# Minibinder design against an archaeal thioredoxin

Target sequence: MRGEPEKPSIWRDGEVVELNEANFDEAISKASKPVLIDFWAVWCPPCMVMSPIVEELARDYAGRAYFAKVNVDENQRLALRFRVMSIPSFLLFKDGRLIDRVVGAVGRGGLEAMLRRVL

Starting binder: NNYSEKEIIKYLRKARSYHLRFFRGMGYSKKESKKKAYENMKKALEGDFPPKYMKIFDEFFKKNQ

Binding was never measured, so all structures and effects described here are a model's predictions.

## Asn1 to Gln, Gly25 to Ala

Binder Asn1 grazes target Val49, and Gly25, in the first helix, grazes target Leu80. With both changed, predicted binding is stronger, and this mutant becomes the parent for the next changes. Gln1 finds no lasting partner, while Ala25 rests against Leu80. Its methyl group may add nonpolar contact and steady the helix, though neither change is tested alone.

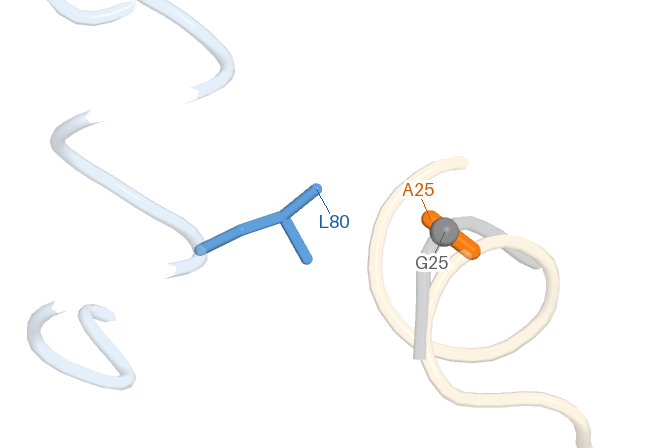
Binder Gly25 to Ala beside target Leu80, with the old residue gray, the new one orange and the target blue. These views use one predicted model apiece and draw its polar contacts as dashes; some don't hold up in repeat predictions, and the text doesn't count them.

## Lys14 to Gln, Asp48 to Gln

Binder Lys14 lies against target Trp43. Asp48, in the second helix, touches target Pro46 and Gly104 and hydrogen-bonds to the Ala105 backbone. The mutant is predicted to bind far worse. Both glutamines keep the packing, but the Ala105 bond disappears, as does one from binder His19 to target Ser86. Glutamine may be too long for the backbone bond.

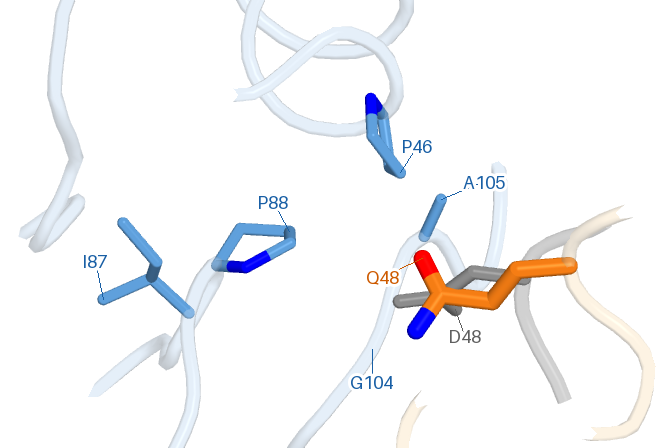
Asp48 to Gln near target Pro46, Gly104 and Ala105.

## Ala25 to Met, Asp48 to Val

The parent's Ala25 touches target Leu80, and Asp48 bonds to target Ala105. The predicted effect is strongly negative. Met25 additionally reaches target Gln76, but Val48 retains only target Pro46. Valine's side chain cannot hydrogen-bond, a likely cost.

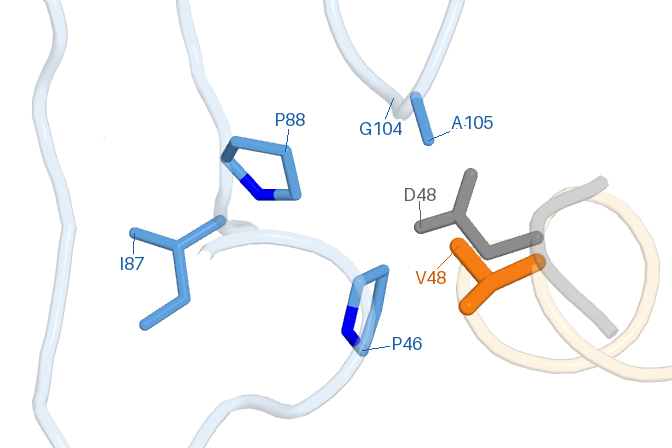
Asp48 to Val near target Pro46, Gly104 and Ala105.

## His19 to Pro

Binder His19 hydrogen-bonds to target Ser86 and the Met85 backbone. Proline here is predicted to be highly deleterious. It touches Met85 but makes neither bond, and contacts shift across the interface, suggesting that it distorts the first helix.

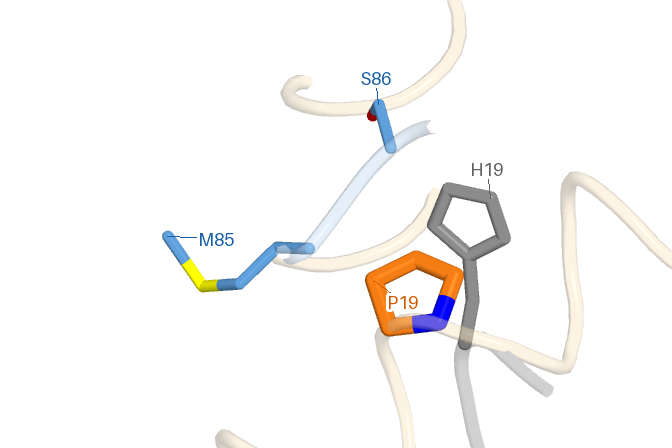
His19 to Pro beside target Met85 and Ser86.

## Asn40 to Trp, Phe49 to Val

Binder Asn40, in the second helix, also bonds to target Met85 and Ser86, while Phe49, in a loop, covers target Pro45 and Pro46. This mutant ranks far lower, and the model cannot place it reliably. Crowding by tryptophan or loss of the ring over the prolines could be responsible.

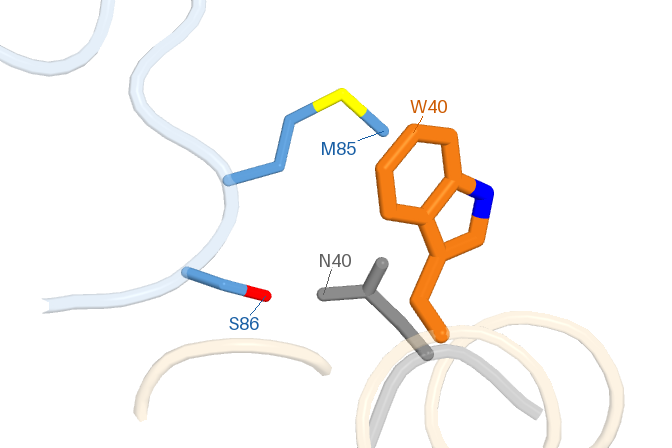
Asn40 to Trp beside target Met85 and Ser86.

## Tyr3 to Phe, Tyr18 to Phe, Phe22 to Ile

Binder Tyr3 touches target Pro45. Tyr18 meets target Trp43 and Val72 and bonds to the Val84 backbone, while Phe22 spans target Leu80, Arg83, Val84 and Met85. Predicted binding is much weaker. Phe3 adds target Val49, but Ile22 keeps only Met85, and Phe18 lacks the hydroxyl for the Val84 bond. Either loss may outweigh the new packing.

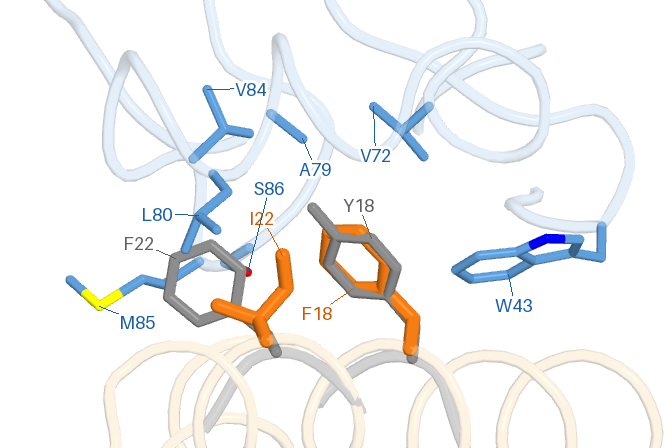
Tyr18 to Phe and Phe22 to Ile among target Trp43, Val72, Leu80, Val84 and Met85.

## Lys14 to Arg, Phe23 to Trp, Asp48 to Asn

In the parent, Lys14 touches target Trp43, Phe23 touches target Met85, and Asp48 bonds to target Ala105. The combination is predicted to bind far worse. Yet those contacts survive, and Arg14 gains a salt bridge to target Asp73. Binder His19 and Asn40 lose their bonds to target Ser86, and Asn40 its bond to Met85. Tryptophan's bulk or the lost charge at 48 might be to blame.

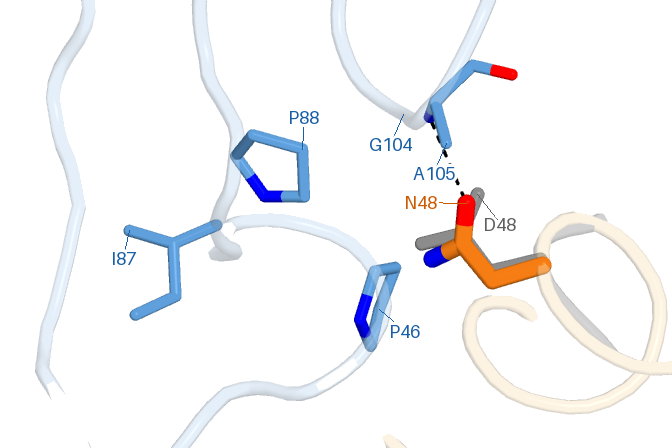
Asp48 to Asn near target Pro46, Gly104 and Ala105.

## Tyr18 to Val, Asn40 to Val, Ala44 to Leu

Binder Tyr18 and Asn40 bond to target Val84 and Met85 respectively, and Ala44 brushes target Ser86. The mutant ranks much lower. Val18 touches only Met85, giving up target Trp43 and Val72, while Val40 and Leu44 make only glancing contacts. These aliphatic groups seem poor replacements for an aromatic ring and backbone bonds.

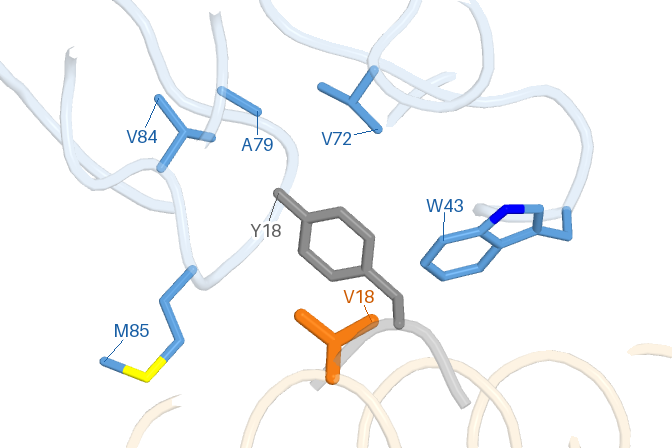
Tyr18 to Val near target Trp43, Val72, Val84 and Met85.

## Arg21 to Lys, Ala25 to Asn, Asn40 to Leu

Binder Arg21 forms a salt bridge with target Asp73, Ala25 touches target Leu80, and Asn40 bonds to target Met85 and Ser86. These changes are predicted to be strongly deleterious. Asn25 and Leu40 still touch Leu80 and Met85, but the bonds from 40 are gone and Lys21 misses Asp73. Positive charge alone apparently does not secure that bridge.

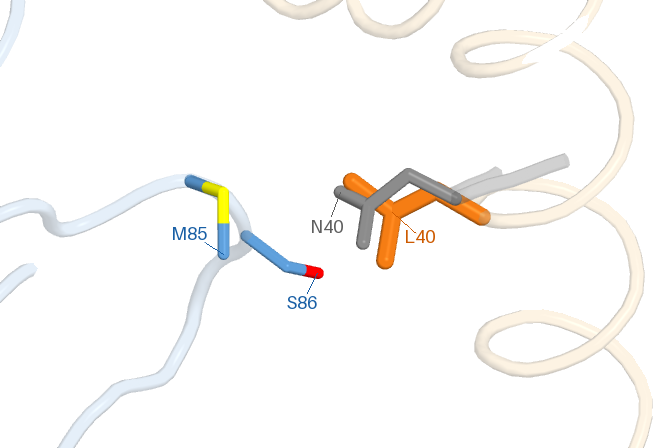
Asn40 to Leu beside target Met85 and Ser86.

## Tyr3 to Ile, Phe22 to Leu, Phe49 to Asn

Binder Tyr3 and Phe49 flank target Pro45, and Phe22 covers the patch around target Leu80 and Met85. The predicted effect is heavily negative, with no trustworthy binding arrangement. Aromatic rings stack well against proline, so removing them may matter, but the changes cannot be separated here.

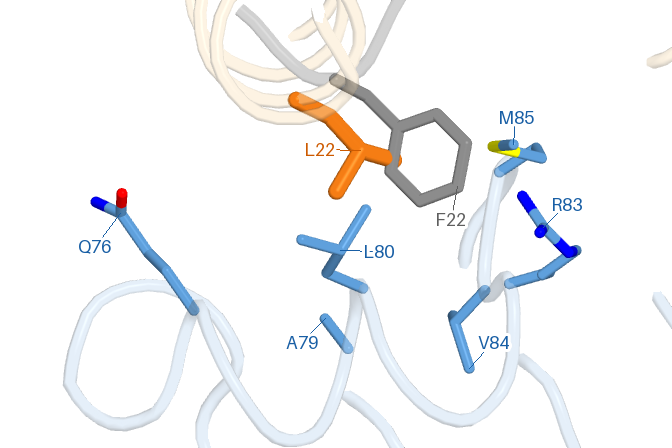
Phe22 to Leu near target Leu80, Arg83, Val84 and Met85.

## Phe61 to Met

Binder Phe61, in the third helix, makes no persistent contact with the target. The mutant is predicted to bind better and becomes the parent. Met61 also stays clear, so contacts do not explain the gain. Indeed, binder Asn40 loses both bonds and His19 its bond to target Ser86, which argues against those losses explaining earlier declines.

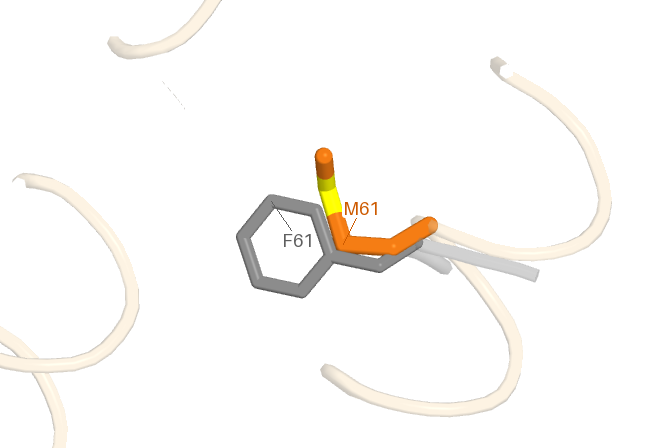
Phe61 to Met, with no target residue close enough to draw.

## Leu45 to Met

Binder Leu45 sits in the second helix without a regular target partner. Predicted binding is far weaker with methionine. Met45 gains no partner either, but binder Asp48 loses target Pro46, Gly104 and Ala105, even as the bonds to target Ser86 return. A shift of the helix is a possible cause.

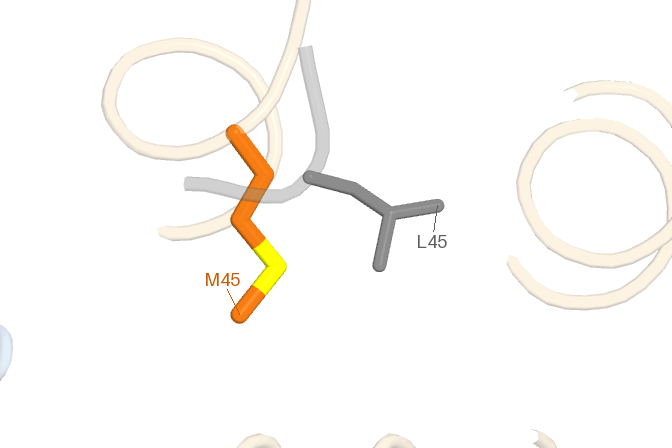
Leu45 to Met, with no target residue within drawing range.

## His19 to Tyr, Arg21 to Leu

The parent's His19 bonds to the target Met85 backbone, and Arg21 pairs with target Asp73. The mutant ranks far lower, and its position on the target is uncertain. Leucine cannot form the salt bridge, and tyrosine may be too large for the histidine site.

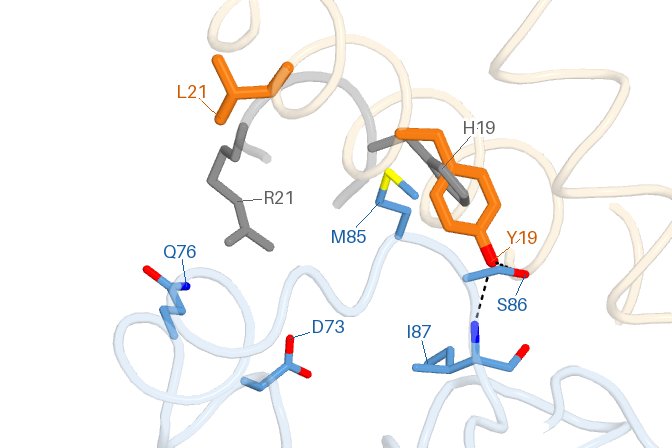
His19 to Tyr and Arg21 to Leu near target Asp73, Gln76, Met85 and Ser86.

## Ser17 to Ala, Leu45 to Met, Gly47 to Ser

All three binder residues lie in helices, and none consistently touches the target. Together the changes are predicted to be beneficial, and all are carried forward. The new residues also stay off the target, though binder Arg21 gains packing against target Gln76. Alanine and serine suit helices better than the residues they replace, which may help. Met45, costly alone, is evidently acceptable in this company.

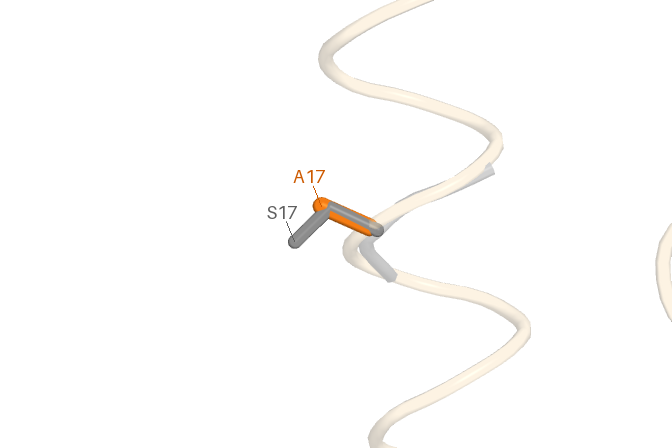
Ser17 to Ala, with no target residue near enough to show.

## Phe22 to Leu

Binder Phe22 contacts target Leu80, Arg83, Val84 and Met85. The change is predicted to be roughly neutral, and the parent keeps phenylalanine. Leu22 holds only Leu80 and Met85, while binder Met26 and Asn40 pick up contacts with Met85, perhaps compensating. This points to positions 3 and 49 in the earlier mutant containing Leu22, although the parent has since changed.

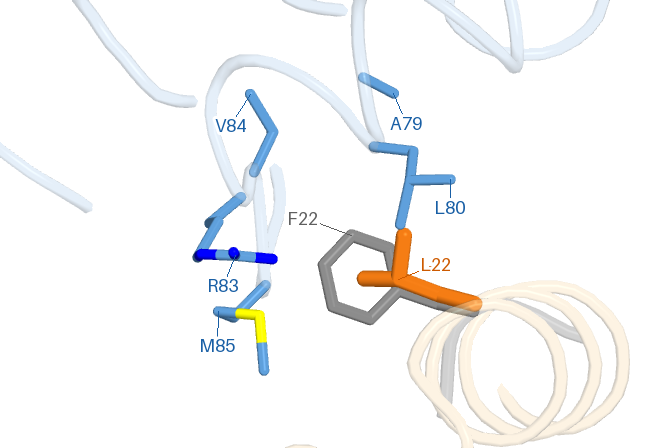
Phe22 to Leu beside target Leu80, Arg83, Val84 and Met85.

## Ala15 to Ile, Ala44 to Ser

Binder Ala15 nestles against target Trp43, and Ala44 brushes target Ser86. The pair is predicted to bind much worse. Ser44 remains marginal, Ile15 only skims Trp43, and binder Tyr3 and Asp48 lose target Pro45 and Pro46 respectively. The branched isoleucine may push the surfaces apart.

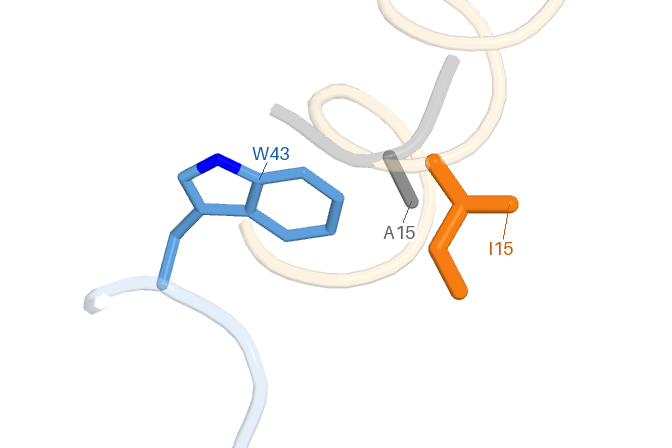
Ala15 to Ile beside target Trp43.

## Tyr11 to His, Tyr18 to Leu, Arg21 to Glu

Binder Tyr11 covers target Trp43, Cys44 and Pro45, Tyr18 bonds to target Val84, and Arg21 engages target Asp73 and Gln76. Predicted binding is far weaker, and no dependable complex emerges. Glutamate would likely repel Asp73, and both tyrosine replacements offer less surface to Trp43.

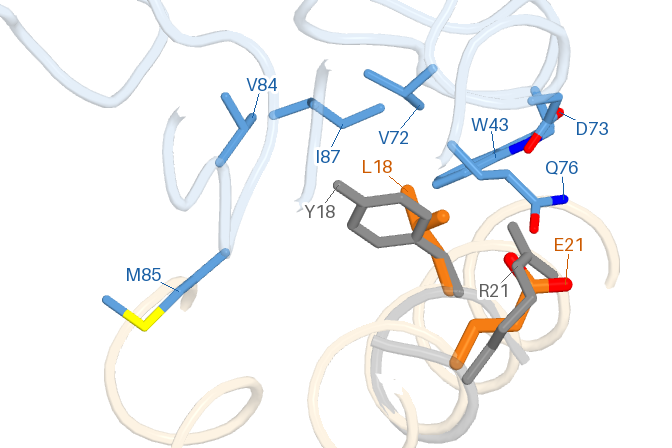
Tyr18 to Leu and Arg21 to Glu, overlaid on the parent's pose, near target Trp43, Asp73, Gln76 and Val84.

## Asp48 to Val

Binder Asp48 touches target Pro46, Gly104 and Ala105 and bonds to the Ala105 backbone. The predicted effect is strongly negative, so the parent stands. Val48 keeps only Pro46. With the change isolated, the lost bond and packing are the likeliest explanation.

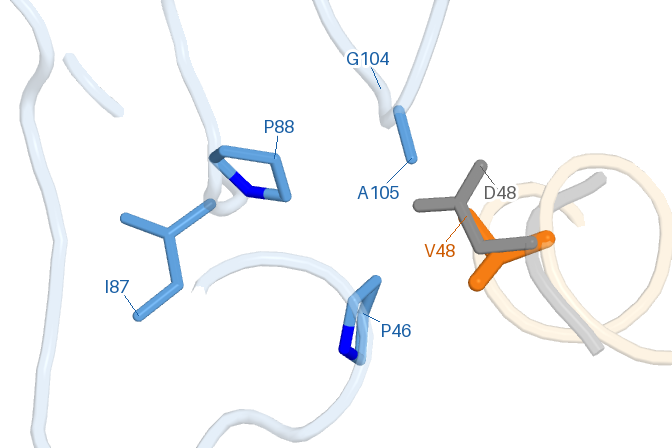
Asp48 to Val alone, near target Pro46, Gly104 and Ala105.

## The resulting design

The best design carries Gln1, Ala17, Ala25, Met45, Ser47 and Met61. It ranks far higher than the starting binder, with a confidently predicted interface.

Final binder: QNYSEKEIIKYLRKARAYHLRFFRAMGYSKKESKKKAYENMKKAMESDFPPKYMKIFDEFMKKNQ

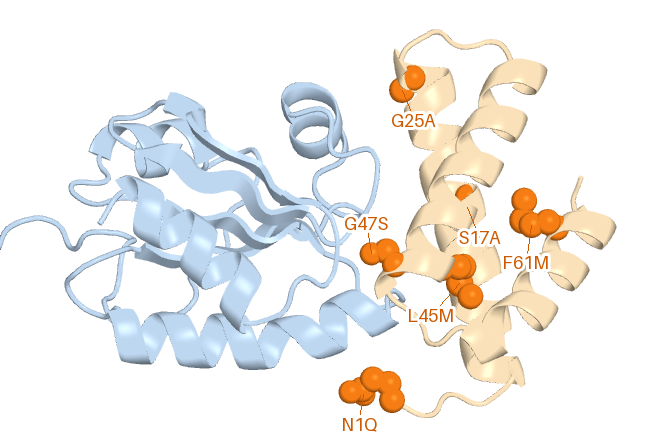
The final complex, target pale blue and binder pale orange, with changed side chains as orange spheres.

## What the predictions favor

The predictions favor polar groups that meet exposed target backbone: binder Asp48 at Ala105, His19 at Met85 and the Tyr18 hydroxyl at Val84. Single changes support keeping Asp48 and His19, although proline is a harsh test of the latter. Binder Arg21 suits target Asp73 and Gln76, while bonds to target Ser86 appear dispensable.

Around target Trp43, Pro45 and Pro46, the model prefers aromatic rings at binder positions 3, 11, 18 and 49, with a small Ala15 between them, though this evidence comes from combined changes. The target's Leu80 and Met85 patch takes nonpolar side chains at binder positions 22, 23, 25 and 26, with phenylalanine or leucine serving at 22.

The results argue against valine at 48, proline at 19, and probably bulk at 15 or loss of arginine at 21. The predicted gains come from modest changes at the rim or away from the interface, and such changes are best judged in the sequence that will carry them.